**A nanobody against the adaptor protein CheW, one substitution at a time**

Arg46 is the residue to notice first on this face of the target. It is a basic side chain in a strand that otherwise offers mostly aliphatic groups (Val42, Ile45, Val47), with the acidic Glu44 only two positions away. A second strand region adds Ile115, Val118 and Gln120, and the loops contribute Arg68, Glu90 and Glu91. The site is therefore a greasy strand surface dotted with charges of both signs. The target is the chemotaxis protein CheW from Alteromonadaceae, an adaptor that links bacterial chemoreceptors to the kinase CheA.

Target sequence: MTVSAEQEIISAEEHDDDQMEKAEWLSFKLAGLDYAVDILRVQEIRVWQASTRIPYSPAYVNGLINLRGAIVPIVDLRMRLGLDYREYDEETVTLIMDVEFPEGAKTIGIVVDAISEVIQTNADNSQLSADFDLTIDQAFVSGIADVGEKMIILLNVDTLLRLDI

The binder is a nanobody of 123 residues, numbered here sequentially along the chain rather than by an antibody scheme.

Starting nanobody sequence: QVQLVESGGGLVQAGGSLRLSCTASGRLSSNFKLAWFRQAPGKERDRVSAISWSDGTTWYHDSVKGRFTISRDNAKNTVYLQMNSLKPEDTAVYYCAALLSGYGWSRLTALYWGQGTQVTVSS

Predicted starting complex, target first:
């Protein structure tokens, strides 16, 4: 029977190393391009609905929702990434994300243009972020994947959604 | 990766019954919802029924409530749709889909789809 597995897992995670051979990502459209986030960080996917805007909130905060008793900020991902504005429509989707902060995990929603598919990455079809000529801040990028006939930008949700230090 | 396979469609007379099955392969976490959609010719895929994988909470479209029953068998990774008192209006291709739990779900929030199974209800 497994004993002390939690401590072994914690110790292995301290060698924080991007050598996982396979990972699954949820891809989506944002300003005409393909992006993806680690599917293990996605708690919930919902059709976008107008949220309550809070006066004096940052421009990229679309509003707040009550998710099972917790107040969850909803981030407009286009504005967070500095991309062109586009009005929300029937394909617009909110992803409820788990984000790691030094003080513990928090829940943050992000609004995207439309979800696409779950993709799998490995060493053969993806590479770690390096010196890419991208329109968005490389600090938000975990890597790039070539899946099928398209290039997909893999996002780091923890840096992307670090809204307050 | 999740793969969904439907079965159990066919031709049935009005007033009859059919039972659809959807078997999932791959990992289904507790936060998944399995749902049935249907698509009549020339229409969008519409929601029919859904069941939460973890606690069995169900949802039914008003047009099928009282006639259709969704259930699950977690040991077999299978969801069933029992369709009773079938009407010609129920004629469609029925699709199984997997979604992450939450309010405001639709065909646009589904992560995985099956290939579909035809149900035809004759008068």
């Amino acid at each position: 029977m497994t004993v002390s597995a939690e401590q072994e897992i914690i110790s292995a995670e301290e060698h924080d190393d991007d050598q996982m051979e396979k990972a699954e990502w949820l891809s989506f459209k944002l300003a005409g391009l393909d992006y993806a986030v680690d599917i293990l960080r996605v708690q919930e996917i919902r059709v976008w609905q107008a949220s309550t805007r809070i006066p004096y909130s940052p421009a990229y905060v679309n509003g707040l929702i009550n998710l099972r008793g917790a107040i969850v900020p909803i981030v407009d991902l286009r504005m967070r990434l500095g991309l062109d504005y586009r009005e929300y429509d029937e394909e617009t989707v909110t992803l409820i994300m788990d984000v790691e902060f030094p003080e513990g995990a928090k829940t943050i929603g992000i609004v995207v243009d439309a979800i696409s598919e779950v993709i799998q990455t490995n060493a053969d079809n993806s590479q770690l972020s390096a010196d890419f000529d991208l329109t968005i801040d490389q600090a938000f990028v975990s890597g790039i994947a070539d899946v099928g006939e398209k290039m997909i930008i893999l996002l780091n949700v923890d840096t992307l959604l670090r809204l307050d230090i | 990766q999740v793969q969904l396979v439907e079965s159990g469609g066919g031709l049935v007379q009005a007033g009859g019954s059919l039972r659809l099955s959807c078997t999932a392969s791959g990992r289904l976490s507790s936060n998944f919802k399995l749902a049935w959609f249907r698509q009549a010719p020339g229409k969008e895929r519409d929601r029919v029924s859904a069941i939460s994988w973890s606690d069995g909470t169900t949802w039914y479209h008003d047009s099928v409530k009282g006639r259709f029953t969704i259930s699950r068998d977690n040991a077999k990774n299978t969801v069933y749709l029992q369709m009773n008192s079938l009407k010609p209006e129920d004629t469609a291709v029925y699709y199984c889909a997997a979604l992450l739990s939450g309010y405001g779900w639709s065909r646009l929030t589904a992560l995985y789809w099956g290939q579909g199974t035809q149900v035809t209800v004759s008068s």

In the starting model, the third complementarity-determining loop (CDR3) does most of the work. Its Leu100, Thr109 and Leu111 lie against the strand around Ile45, and the backbone of Gly104 pairs with that of the target's Val47. At the edges, the backbone of Gln1 hydrogen-bonds to Glu24, and the side chain of Asn31 in CDR1 reaches the backbone of Gln43. Every structure and every verdict on binding given here is computed; none has been measured.

1. The first variant changes tyrosine 112 to leucine. Tyr112 sits at the end of CDR3, where its ring rests against the target's Val118. The substitution keeps a hydrophobic side chain but removes the aromatic ring. It is predicted to impair binding severely, so the starting design remains the current lead. The model finds no placement for the variant that it trusts, which leaves no new contacts to read. A likely reason is that leucine cannot replace the broad surface of the ring.

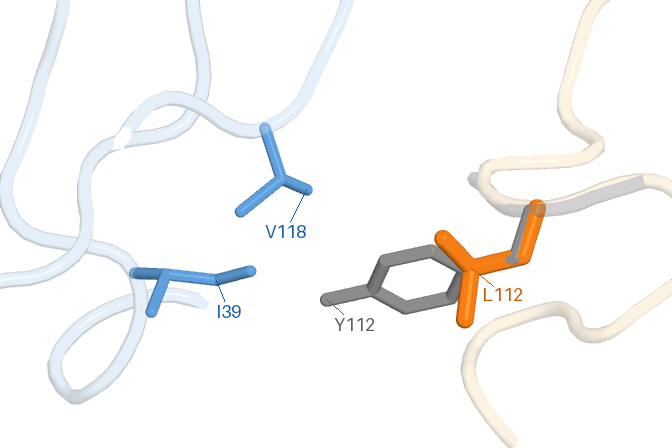
Close-up of tyrosine 112 to leucine, laid onto the earlier design's pose, with the old side chain in gray, the new one in orange and the target's Ile39 and Val118 in blue. Each close-up shows one of several predicted models, with close polar atoms joined by dashes; only those that persist from model to model count as bonds in the text.

2. The same position is tried again, now with tyrosine 112 to aspartate. The residue being replaced is still the aromatic one lying on the target's Val118, and the newcomer is small and negatively charged. The modelled interface deteriorates greatly, and the lead is unchanged. Again no dependable pose emerges. Aspartate, like leucine, lacks the ring, and it probably also suffers from placing a charge beside an aliphatic valine.

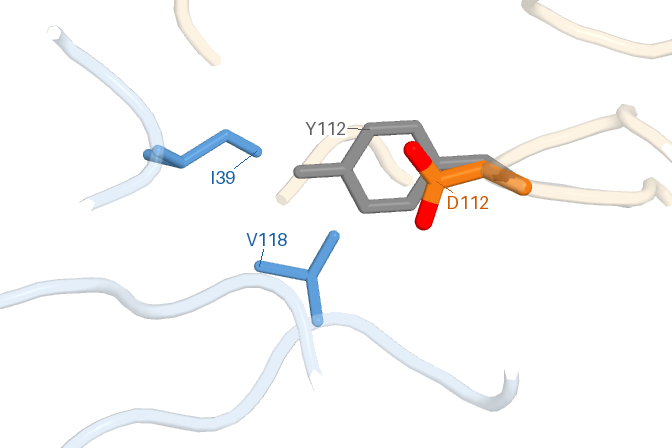
Close-up of tyrosine 112 to aspartate, laid onto the earlier design's pose, with the target's Ile39 and Val118.

3. Next comes threonine 109 to isoleucine, three residues earlier in CDR3. Thr109 lies along the target strand, touching Ile45, Arg46 and Val47. Isoleucine has a similar branched shape but is larger and has no hydroxyl. The variant is expected to hurt binding badly, and the current lead stands. The model does not commit to a position for it. The old contacts do not explain so large a loss, since a greasier side chain might have been expected to suit Ile45 and Val47.

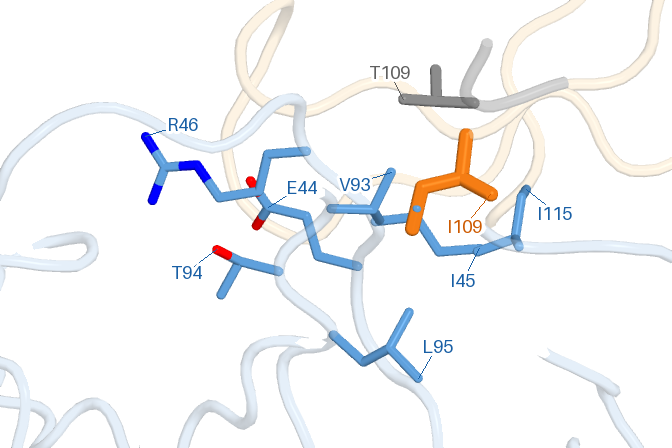
Close-up of threonine 109 to isoleucine, laid onto the earlier design's pose, with the target's Glu44, Ile45, Arg46, Val93, Thr94, Leu95 and Ile115.

4. At the start of the loop, leucine 100 is changed to serine. Leu100 is one of the main hydrophobic contacts, covering the target's Val42, Glu44 and Ile45. A large drop in binding is predicted, and the variant is not carried forward. No reliable arrangement is modelled for Ser100. The probable cause is lost hydrophobic surface, because serine is both smaller and more polar than the leucine it replaces.

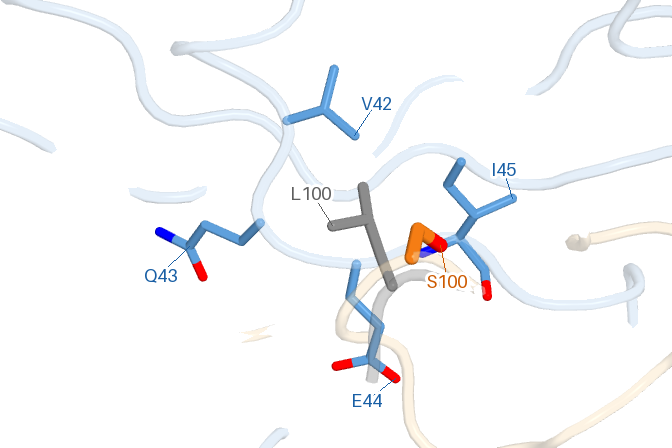
Close-up of leucine 100 to serine, laid onto the earlier design's pose, with the target's Val42, Gln43, Glu44 and Ile45.

5. Leucine 100 to tryptophan tests the opposite change in size. The starting contacts are the same, with Val42, Glu44 and Ile45 of the target, but the new side chain is much bulkier and aromatic. This substitution, too, is predicted to impair binding by a wide margin, leaving the lead as it was. The pose is too uncertain to assign contacts to Trp100. Since the smaller serine also fares poorly, the space here may simply be matched to something close to leucine in size.

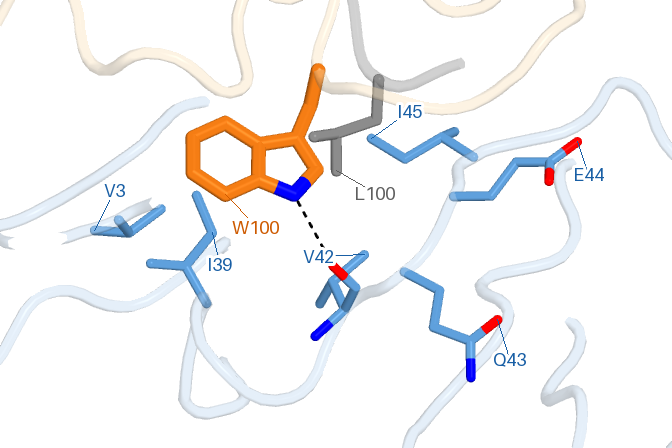
Close-up of leucine 100 to tryptophan, with the target's Val3, Ile39, Val42, Gln43, Glu44 and Ile45.

6. Serine 106 to lysine alters a residue near the middle of CDR3 that only grazes the target's Val47. The substitution exchanges a short polar side chain for a long, positively charged one. Despite the slight original contact, the modelled interface deteriorates sharply, and the current lead is kept. No trustworthy pose is available for Lys106. With so little contact to begin with, the interface does not account for the size of the effect, although a charge next to valine is unlikely to help.

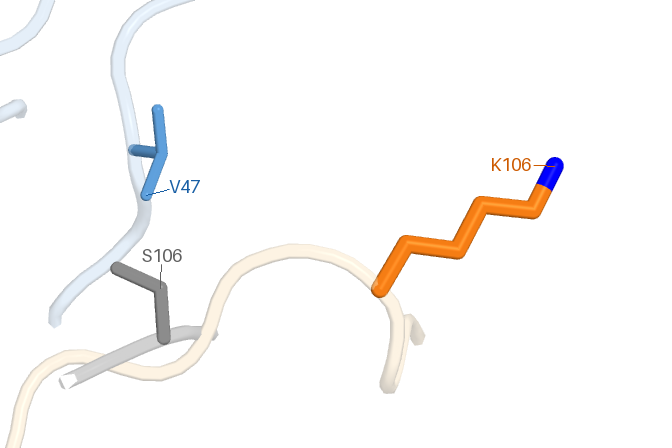
Close-up of serine 106 to lysine, laid onto the earlier design's pose, with the target's Val47.

7. The variant serine 101 to valine replaces a small polar residue next to Leu100. In the current lead, Ser101 makes only marginal contact with Gln43, Glu44 and Ile45 of the target. Binding is predicted to weaken, clearly but less drastically than in the variants above, and the substitution is dropped. The model gives no firm position for Val101. One plausible reading is that a hydrophobic side chain gains little beside polar Gln43 and charged Glu44.

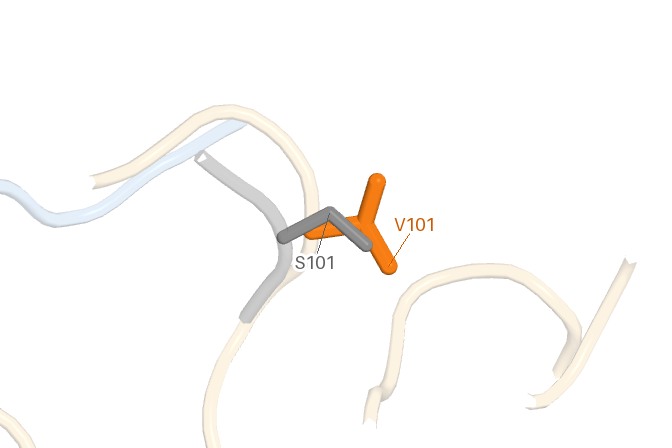
Close-up of serine 101 to valine, laid onto the earlier design's pose, with no target residue close enough to be drawn.

8. Tyrosine 103 to aspartate changes the middle of the loop. The backbone of Tyr103 hydrogen-bonds to the target's Glu44, and the substitution swaps a large aromatic side chain for a short acidic one. Binding is predicted to improve greatly, and this variant becomes the current lead. Asp103 forms a salt bridge with the target's Arg46, while also sitting near Glu44, whose charge is the same as its own. The hydrogen bond from Asn31 to the backbone of Gln43 disappears from the model. The attraction to Arg46 probably outweighs both drawbacks.

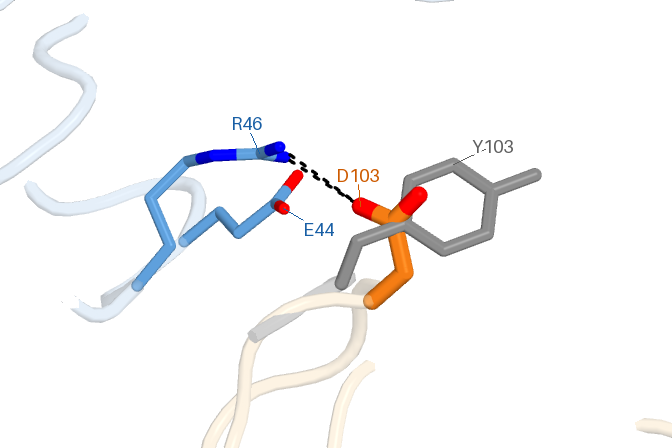
Close-up of tyrosine 103 to aspartate, with the target's Glu44 and Arg46.

9. With Asp103 in place, glycine 102 is changed to proline. Gly102 has no side chain and scarcely meets the target's Glu44. The modelled interface improves again, by a plain rather than a dramatic step, and the double variant is the new lead. Pro102 now lies against Glu44 and Arg68. Nearby, the backbone of Leu100 pairs with that of Ile45, and the side chain of Ser101 hydrogen-bonds to the backbone of Ile45, though Leu100 gives up its contact with Val42. Proline is stiffer than glycine, which may help hold this stretch of loop in place.

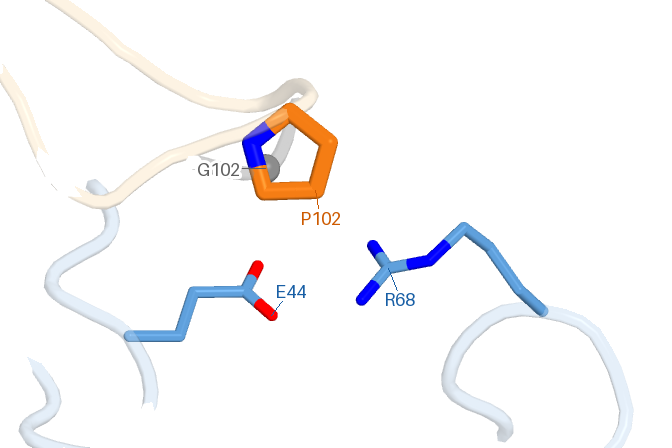
Close-up of glycine 102 to proline, with the target's Glu44 and Arg68.

10. Position 101 returns with serine 101 to arginine. In the current lead the Ser101 side chain bonds to the backbone of the target's Ile45, and arginine is far longer and positively charged. The variant is expected to hurt binding severely, so it goes no further. Arg101 reaches Glu44 and Arg68, and Leu100 regains Val42 and adds Gln43. Against that, the serine's hydrogen bond is gone, Pro102 leaves Glu44, and Gly104 loses its backbone pairing with Val47. Repulsion between Arg101 and the target's Arg68 likely contributes.

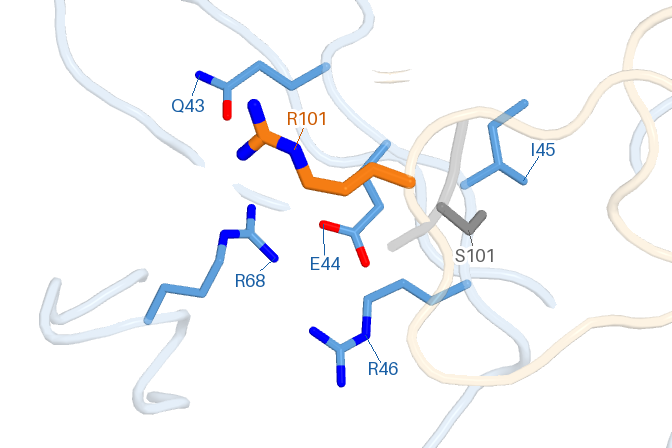
Close-up of serine 101 to arginine, with the target's Gln43, Glu44, Ile45, Arg46 and Arg68.

11. Alanine 110 to valine is a modest enlargement near the end of CDR3. Ala110 makes only fringe contact with the target's Ile115, and both old and new side chains are hydrophobic. Even so, a large loss of binding is predicted, and the lead does not change. The model offers no confident placement of Val110. The listed contacts do not explain the result; the extra bulk may be poorly tolerated, but that is only a possibility.

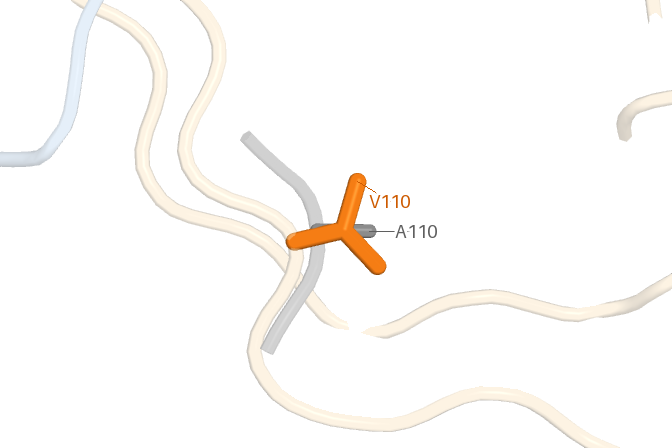
Close-up of alanine 110 to valine, laid onto the earlier design's pose, with no target residue close enough to be drawn.

12. Serine 101 to tyrosine puts a large aromatic side chain where the small serine bonds to the backbone of Ile45. The modelled interface is much worse, and Ser101 is retained. Tyr101 does find partners, lying against the target's Glu44 and Arg68, and Leu100 recovers its contact with Val42. These gains evidently do not compensate in the prediction. The missing hydrogen bond to Ile45 is the likeliest cost, as it is with arginine.

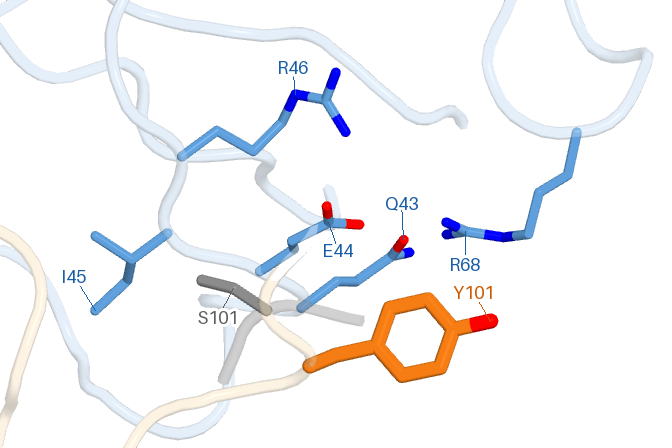
Close-up of serine 101 to tyrosine, with the target's Gln43, Glu44, Ile45, Arg46 and Arg68.

13. Leucine 100 to isoleucine is about as conservative as a substitution can be, since the two side chains are equal in size and differ only in where they branch. Leu100 touches Glu44 and Ile45 of the target and pairs through its backbone with Ile45. Binding is nonetheless predicted to suffer heavily, and the variant is set aside. Ile100 keeps the backbone pairing and the contact with Glu44 but no longer packs against Ile45. That lost hydrophobic contact is a reasonable, if partial, explanation.

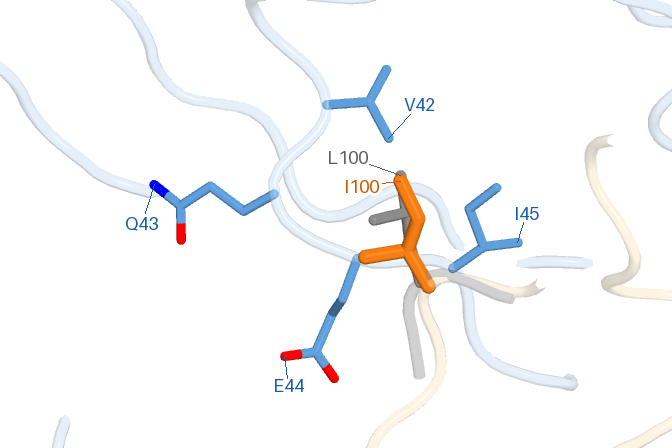
Close-up of leucine 100 to isoleucine, with the target's Val42, Gln43, Glu44 and Ile45.

14. Leucine 100 to glutamate exchanges the same hydrophobic residue, with its contacts to Glu44 and Ile45, for an acidic one. The prediction is again for much poorer binding, and the current lead holds. No pose is modelled with confidence. A negative charge at this point would face the target's own Glu44 and give Ile45 nothing hydrophobic to meet, which probably makes it unfavorable.

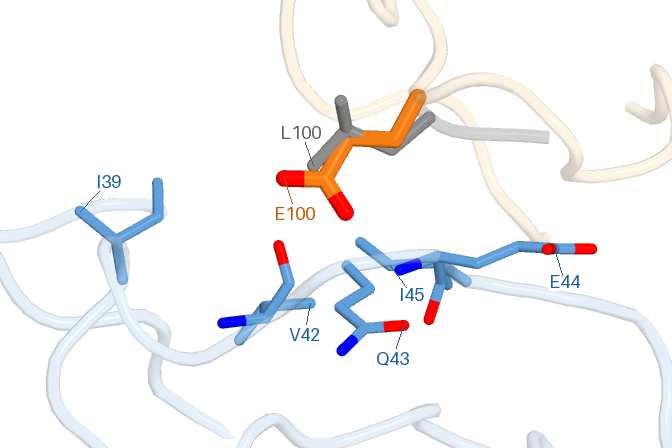
Close-up of leucine 100 to glutamate, laid onto the earlier design's pose, with the target's Ile39, Val42, Gln43, Glu44 and Ile45.

15. Serine 101 to tryptophan places the bulkiest natural side chain at the position whose serine bonds to the backbone of Ile45. Binding is predicted to be far weaker, and the substitution is not kept. The model does not settle on a credible position for Trp101. Its ring system is probably too large for a spot that suits serine, and it cannot be counted on to replace the hydroxyl's hydrogen bond.

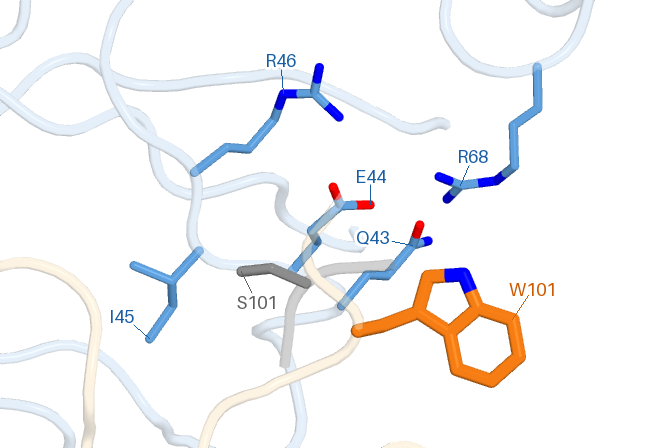
Close-up of serine 101 to tryptophan, with the target's Gln43, Glu44, Ile45, Arg46 and Arg68.

The best design overall is thus the double variant, with proline at 102 and aspartate at 103. It is predicted to bind far better than the starting nanobody, though the model is only moderately confident in its interface.

Final nanobody sequence: QVQLVESGGGLVQAGGSLRLSCTASGRLSSNFKLAWFRQAPGKERDRVSAISWSDGTTWYHDSVKGRFTISRDNAKNTVYLQMNSLKPEDTAVYYCAALLSPDGWSRLTALYWGQGTQVTVSS

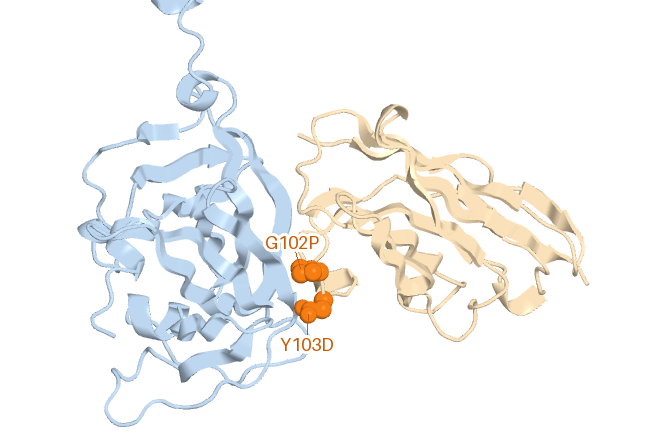
The whole final complex, with the target in pale blue, the binder in pale orange and the side chains that differ from the start as orange spheres.

What this target appears to want is a CDR3 that lies along the strand from Val42 to Val47 and answers its charge as well as its grease. The predictions favor an acidic side chain at position 103, where the final model shows Asp103 bridging to both Arg46 and Arg68 despite the nearby Glu44. They favor proline over glycine at 102, tested only with Asp103 already present. At 100 they favor leucine itself: serine, tryptophan, isoleucine and glutamate are all predicted to be much worse, so hydrophobicity alone is not enough. At 101 a small polar serine is preferred to valine, arginine, tyrosine or tryptophan, and contacts gained with Glu44 and Arg68 do not rescue the larger side chains. An aromatic residue at 112 looks valuable against Val118, since neither leucine nor aspartate serves.

Threonine 109, serine 106 and alanine 110 are also best left alone on this evidence, but each rests on a single variant whose loss the contacts do not explain. Gln1, Asn31, Gly104, Leu108 and Leu111 touch the target in the final model yet were never varied, so their importance is only suggested. The main things to avoid are a positive charge near Arg68, a negative one in place of Leu100, and extra bulk at 101. The broader lesson is that one well-placed charge can be predicted to matter more than added contact area.